# Mutational analysis of a nanobody designed against a bacterial Aha1-like protein

The target is a bacterial Activator of Hsp90 ATPase homologue 1/2-like C-terminal domain-containing protein, with the sequence: MNQNNEANKIATQVGECEIVITRVFDTPRDLVFDAWTKEENLSKWWGPLGFTMTSEKFDLKPGGTWQFIMHGPDGVDFPNTNVFVEVVQLERIVFKHTVFPHFLATAIFEDLDGKTKLTYRTVFEETTAVFDKVKTYAVPGAEQTMDRLEEHLASMSSQ

The starting binder is a 120-residue nanobody: EVQVVESGGGLVQPGGSLRLSCAASGFTSNQFIPVMGWYRQAPGNQHERVAIIPFYGNPTYPDSVKGRFTISRDNAKNTGYLQMNSLKSEDTAVYYCAAKLNPLKRFSYWGQGTQVTVSS

Folding the sequences together gives this model.
């Protein structure tokens, strides 16, 4: 499998009960952060390929709840709930995924001379046996989600 | 290889009840079924989703059966169930159990179907 220079800016690490994705976006940090913190933006990119979202509640503060439904490509619905743990403007968002699979997610936003380095770490609160099953679809799902973020950011700069 | 097999179909009068079962087998030690479902097909129609149940979480139903059908699963037995109450002639169809091992994908494992006939 050949990789180009842009693929070298993409790293996925899979550890014991965790997944870490690193991406560098050619987009200023404030715009990447807005894509993560504005409900109307999240509904445009959040989720694996072929999924759409209906957001029902979005309370962006520590202890606040984000309730939404992920609509699968075959019409199967997945109700979801995240609870925000920490929101540090332009720097970090931490939330718990409180339905299966359970995990703590951390998104870290770093400025790189007008670009953004995003580190997205999910630490699964499941047994190792369950994580070994889940990672087979959670890894590619998370990579697809970051690909959709990149496409969304590109569309924001297109006029 | 993963298989799903339906049972419990039959002939019933309008207003009656049936319970369908779906037995899943052929797993490796690390496999489980994140999503099970029931679909149906009447002659001349496309497959219609009837009920979906994730491994964890609440089932979902289309309006046509909501309140009359209940999907459940026994995860220890790898078995799903469809309780069908207040049956109508419109419910006459072949009922298919479906399973997927990847919730991001379409259903890949389908039974051969069990006939349900609602007739007076």

The site spans a target loop bearing the acidic Asp74, strand residues Val76 and Phe78, and a helix presenting Lys133 and Tyr137, together with loop residues Pro48, Phe51 and Phe100. All three of the nanobody's complementarity-determining regions (CDRs) reach this surface. Numbering runs sequentially along each chain and follows no antibody scheme.

All structures and effects on binding are computed, and none is measured. Each trial mutates the best design so far and is compared with it, and mutations are carried forward only where stated.

## 1. N30G

N30G leaves predicted affinity essentially unchanged. This CDR1 position only grazes target Lys133, as either asparagine or glycine, which suggests that the amide contributes little. Binder Pro103 loses its contact with target Phe78 at no evident cost.

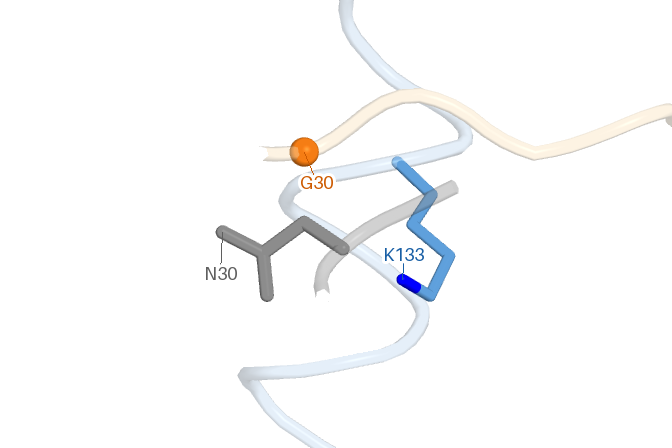
N30G beside target Lys133, with the old side chain in gray, the new residue in orange and the target in blue. In every panel, a dashed line is a polar contact in that particular model; the text goes by what most predictions agree on, which may be fewer bonds.

## 2. N102R

With N102R, predicted affinity falls sharply. Asn102 in CDR3 only brushes target Tyr137, yet the arginine variant cannot be placed reliably on the target. So slight a contact does not explain the loss, although the loop may lack room for a longer side chain.

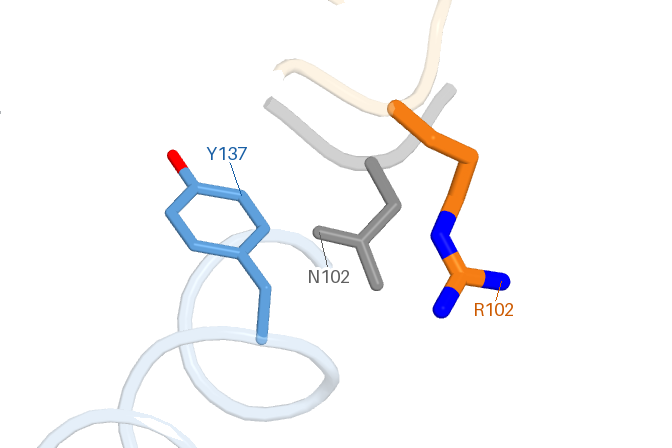
N102R beside target Tyr137.

## 3. L101V, P103R and R106F

Combining L101V, P103R and R106F makes predicted binding much weaker. In the original CDR3, Leu101 grazes target Tyr137, Pro103 rests against target Phe78 and Tyr137, and Arg106 lies against target Asp74 while hydrogen bonding to the Pro73 backbone. The variant has no dependable bound structure. Placing a charge among aromatic rings and removing one beside an aspartate could both be costly, but their effects cannot be separated.

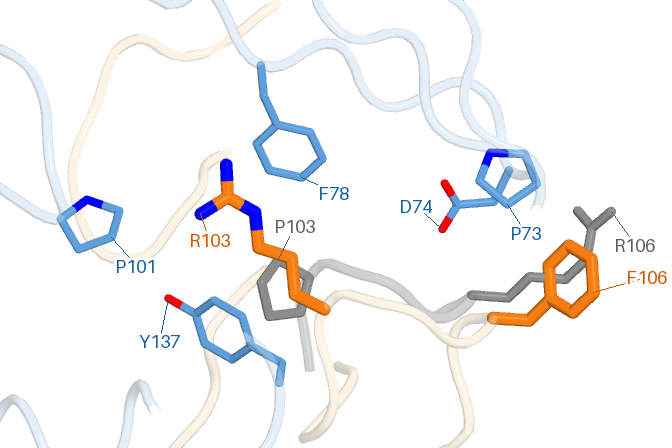
P103R and R106F with target Pro73, Asp74, Phe78 and Tyr137.

## 4. P34F

Predicted affinity rises with P34F, which is carried forward. Pro34 in CDR1 has no steady contact, whereas phenylalanine reaches target Phe78 and Tyr137, a likely gain in aromatic packing. Elsewhere, binder Val35 meets target Val76, and hydrogen bonds form from the binder's Ser29 backbone to target Lys133 and from framework Arg49 to the backbone of target Asp74.

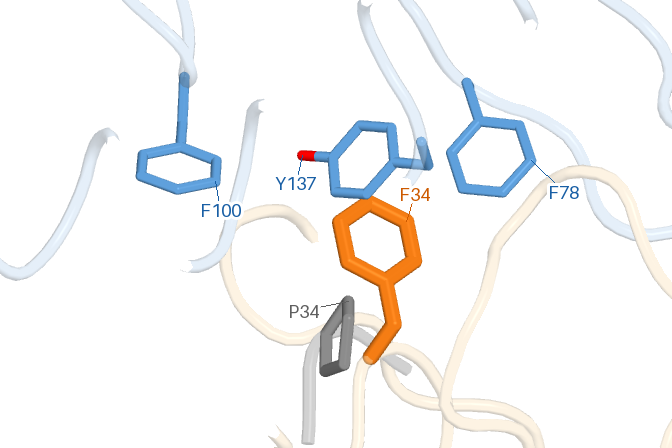
P34F with target Phe78, Phe100 and Tyr137.

## 5. Y56F

Y56F makes no appreciable difference to predicted binding and is not retained. Either ring at this CDR2 position lies against target Phe100, so the hydroxyl appears dispensable in this design. Some contacts lapse elsewhere, including that of binder Phe55 with the same target residue.

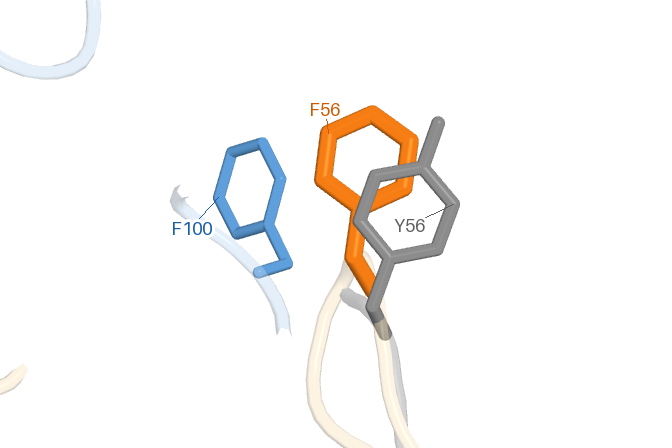
Y56F beside target Phe100.

## 6. V35I, P103L and F107N

V35I, P103L and F107N together cause a large fall in predicted affinity. Binder Ile35 keeps valine's contact with target Val76 but loses Phe78, while binder Leu103 adds target Phe51 to proline's partners. Binder Asn107 gives up the phenyl ring's contacts with target Asp74 and Val76. The lost packing may outweigh the gain, though no single mutation can be blamed.

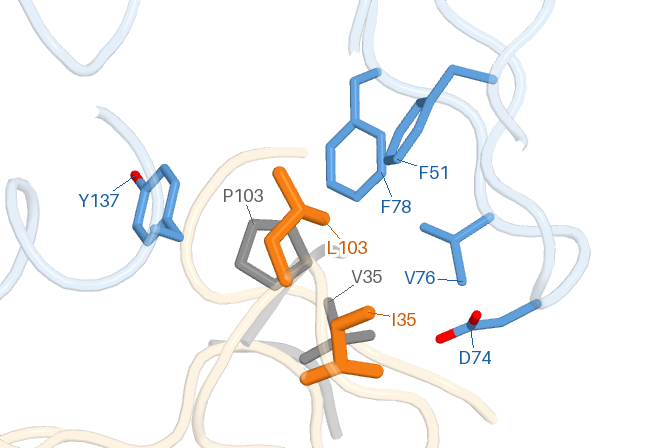
P103L and V35I with target Phe51, Val76, Phe78 and Tyr137.

## 7. N30Y and T60S

With N30Y and T60S, predicted binding is stronger, and both are kept. Like the asparagine, binder Tyr30 skims target Asp132 and Lys133, and it now brushes Thr136 too. Binder position 60 makes no steady contact before or after.

The benefit may be indirect. Binder Lys100 gains a hydrogen bond to the backbone of target Pro73, and binder Arg106 forms a salt bridge with target Asp74, although the binder's Ser29 hydrogen bond and its Phe107 contact with target Val76 disappear. Neither mutation can be credited alone.

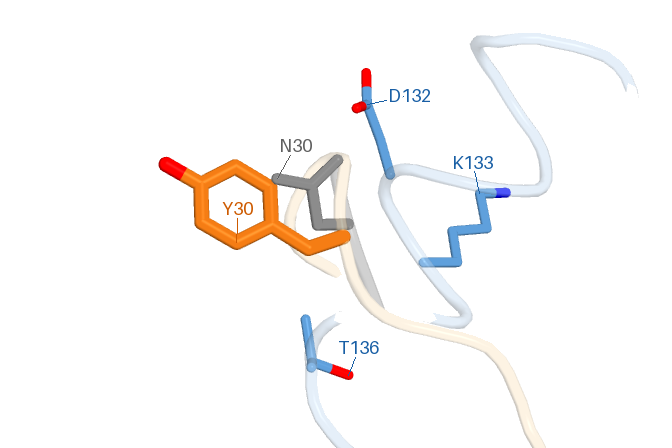
N30Y with target Asp132, Lys133 and Thr136.

## 8. Y56M, K100E and K105W

Predicted affinity falls steeply with Y56M, K100E and K105W, and no reliable complex emerges. Beforehand, binder Tyr56 contacts target Val99 and Phe100, binder Lys100 forms a salt bridge with target Asp74, and binder Lys105 grazes target Pro73 and Asp74. Repulsion between the new glutamate and that aspartate is a plausible cause, but is not tested separately.

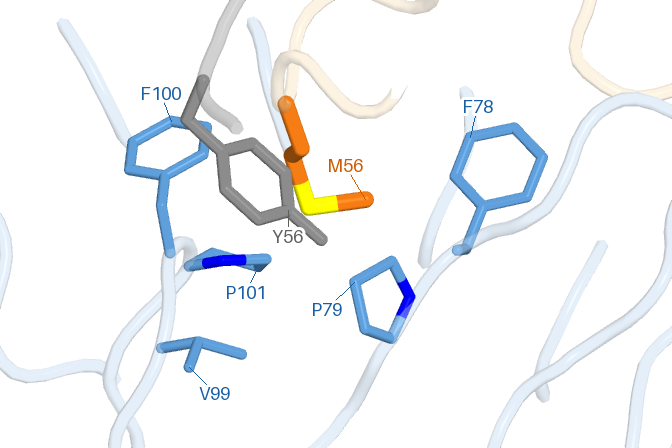
Y56M with target Phe78, Val99, Phe100 and Pro101.

## 9. V35L

V35L alone makes predicted binding far weaker. Leucine touches target Val76 as well as valine's partner Phe78, but binder Tyr56, Lys100 and Pro103 lose interactions with target Val99, Pro73 and Phe78, respectively. Extra bulk here may hold the surrounding loops away from the target.

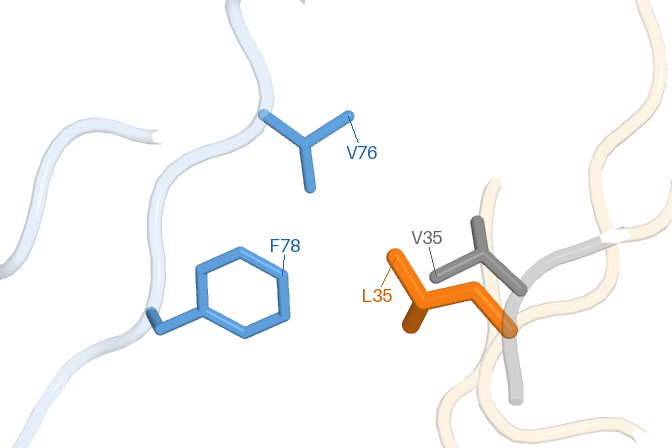
V35L with target Val76 and Phe78.

## 10. K105Y

Predicted affinity falls with K105Y. The lysine only skims target Pro73 and Asp74, and the tyrosine only Asp74. However, its CDR3 neighbours Lys100, Leu104 and Arg106 lose interactions with target Pro73, Phe51 and Asp74, respectively. The lysine may help position the loop, or supply useful positive charge near the aspartate.

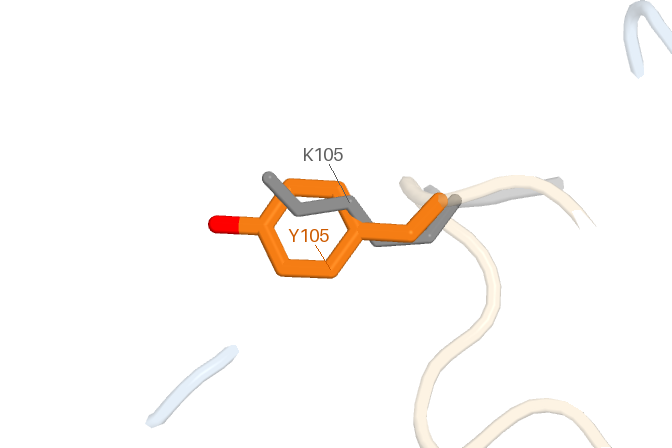
K105Y, with no target residue near enough to be drawn.

## 11. Y56I and P103L

Pairing Y56I with P103L gives much weaker predicted binding. It replaces the ring lying against target Val99 and Phe100 and the proline against target Phe78 and Tyr137, and the variant's placement is uncertain. Proline's backbone rigidity may matter, as trials 3 and 6 also suggest, but each includes other mutations.

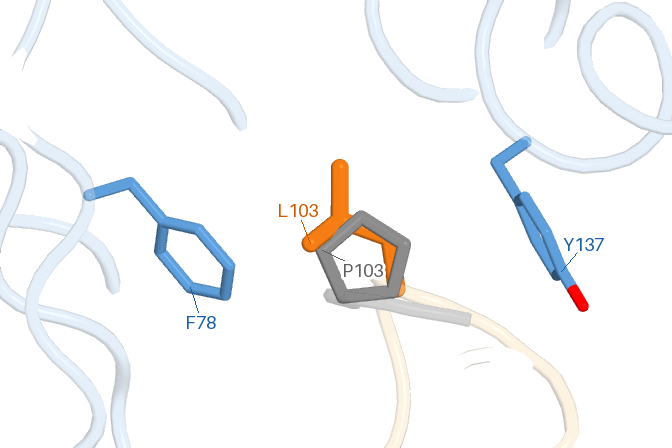
P103L with target Phe78 and Tyr137.

## 12. F55M and L104Y

F55M with L104Y weakens predicted binding. Binder Met55 loses the phenyl ring's contact with target Phe100. Binder Tyr104 keeps leucine's contacts with target Pro48, Phe51 and Tyr137, but trades Pro140 for Gly141. The binder's Lys100 hydrogen bond and Arg106 salt bridge also disappear, so lost CDR2 packing and a disturbed CDR3 are both possible causes.

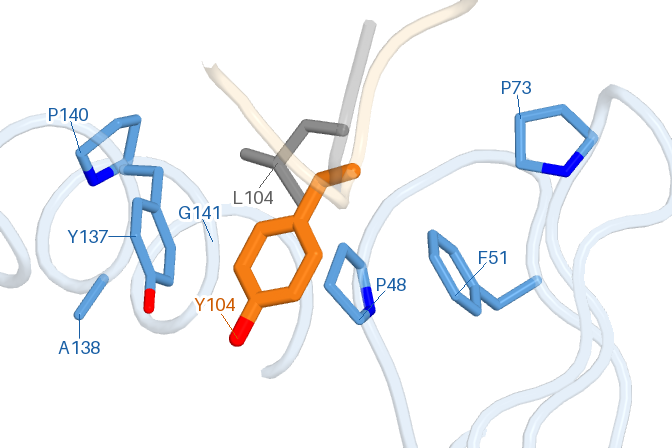
L104Y with target Pro48, Phe51, Tyr137, Pro140 and Gly141.

## 13. F32Q, V35Y and K100V

With F32Q, V35Y and K100V, predicted affinity falls greatly. Binder Gln32 hydrogen bonds to target Lys133 where phenylalanine rested against it, and binder Tyr35 still meets target Phe78. Binder Val100 touches target Val76 but forfeits lysine's bonds to Pro73 and Asp74. The nanobody shifts, and its Phe34 leaves target Phe78. Crowding at position 35 and the lost charge would both fit earlier trials.

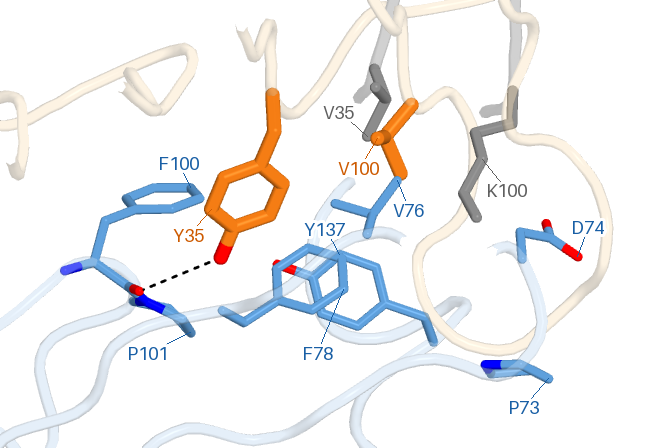
V35Y and K100V with target Pro73, Asp74, Val76 and Phe78.

## 14. Y56V and L104I

Predicted binding is weaker with Y56V and L104I. Binder Val56 retains target Phe100 but not Val99, while binder Ile104 retains only target Pro48, losing Phe51, Tyr137 and Pro140. Both new side chains branch close to the backbone and may reach less effectively. Polar bonds from CDR3 to target Pro73 and Asp74 are also lost.

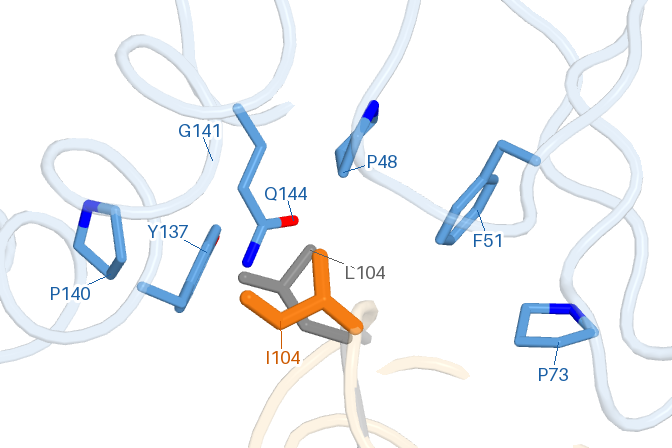
L104I with target Pro48, Phe51, Tyr137 and Pro140.

## 15. N102F

N102F produces a steep fall in predicted affinity. Asparagine's light touch on target Tyr137 again gives way to a complex that cannot be modelled with confidence. Since arginine and phenylalanine fare alike, size or loop geometry is a likelier cause than charge.

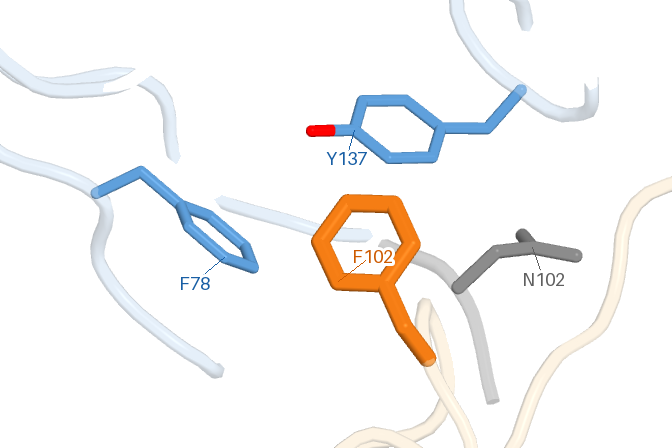
N102F with target Phe78 and Tyr137.

## 16. F107M

F107M leads to weaker predicted binding. Binder Phe107 lies against target Asp74 and hydrogen bonds to it through the backbone, whereas methionine scarcely reaches it. Binder Lys100, Pro103 and Arg106 also lose contacts, suggesting that the ring braces CDR3 better than a flexible chain.

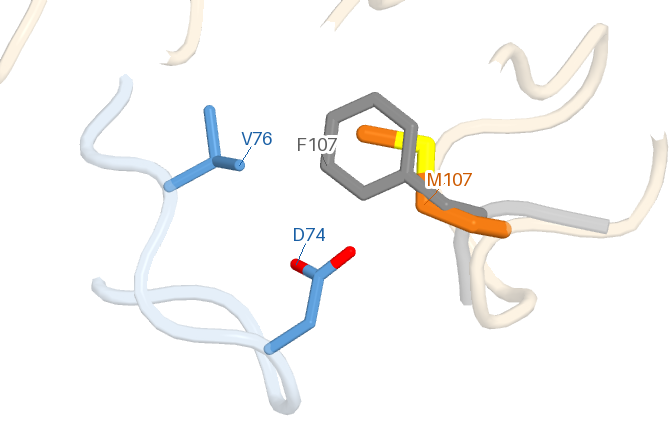
F107M with target Asp74 and Val76.

## 17. V35A, F55W and P59E

With V35A, F55W and P59E, predicted affinity rises, and all three are carried forward. Where binder Phe55 meets only target Phe100, the larger tryptophan also reaches Lys133, Val134 and Tyr137 on the target helix. Binder Ala35 gives up valine's contact with target Phe78, and binder position 59 has no steady partner in either form.

In CDR2, Ile52, Pro54 and Tyr56 gain target Asp74, Val76 and Pro101, respectively, while some other interactions lapse, including the framework Arg49 hydrogen bond. Broader aromatic packing and reduced bulk at position 35 may both help, but neither is isolated.

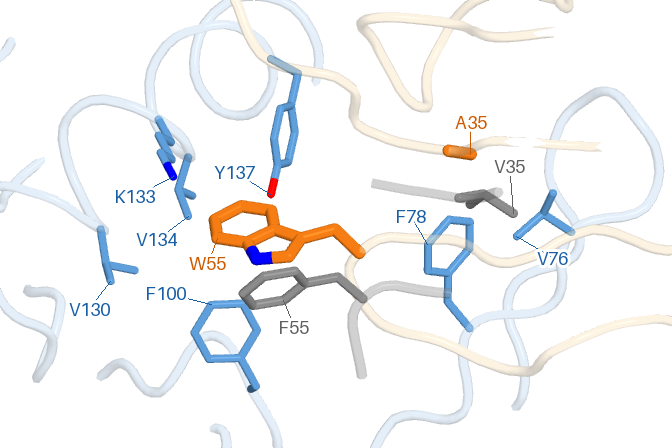
F55W and V35A with target Phe78, Phe100, Lys133, Val134 and Tyr137.

## 18. F32W, I52R and P103W

F32W, I52R and P103W make predicted binding far weaker. The original residues contact the target at Lys133, at Asp74 and Val76, and at Tyr137, respectively. Each replacement is larger and could crowd the interface, but without a trustworthy bound structure the cause remains unresolved.

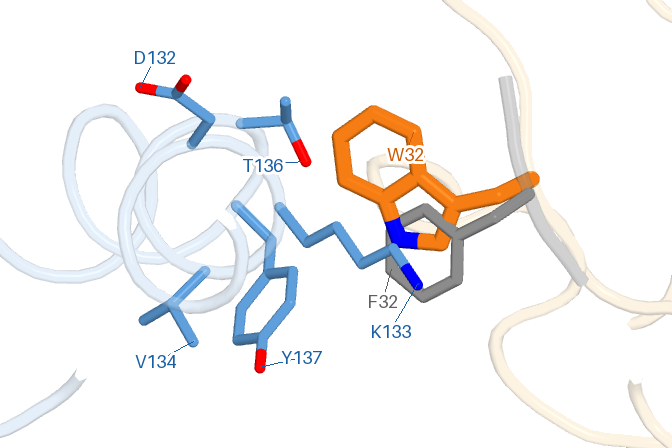
F32W, laid onto the earlier design's pose, with target Asp132, Lys133, Thr136 and Tyr137.

## The resulting design and the target's preferences

The best design overall comes from trial 17. It carries N30Y, P34F, V35A, F55W, P59E and T60S, its interface is modelled with confidence, and its predicted binding is far stronger than that of the starting nanobody.

Its sequence is: EVQVVESGGGLVQPGGSLRLSCAASGFTSYQFIFAMGWYRQAPGNQHERVAIIPWYGNESYPDSVKGRFTISRDNAKNTGYLQMNSLKSEDTAVYYCAAKLNPLKRFSYWGQGTQVTVSS

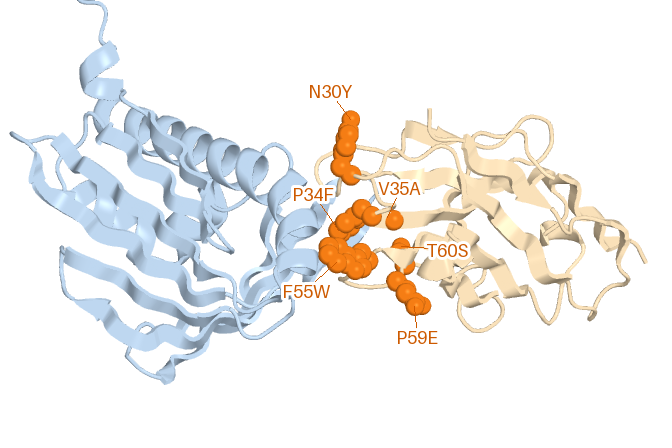
The final complex, with the target in pale blue, the binder in pale orange and side chains that differ from the start as orange spheres.

The predictions favor aromatic side chains at binder positions 34, 55 and 56, which together cover target Phe78, Phe100 and Tyr137. Of the retained mutations, only P34F shows its benefit in isolation. In CDR3, they favor proline at 103 against target Tyr137 and leucine at 104 between target Pro48, Phe51 and the helix. Around target Asp74, they favor positive charge at binder positions 100, 105 and 106, with Lys100 providing the salt bridge, and a phenyl ring at 107.

The changes to avoid, on these predictions, are side chains larger than valine at binder position 35, bulky replacements for binder Asn102, and loss of the CDR3 proline or positive charges, although positions 100, 103, 104 and 106 are tested only in combinations. Light contact is no assurance that a position is free to vary, since binder Asn102 and Lys105 hardly meet the target and yet predicted affinity falls when they are replaced.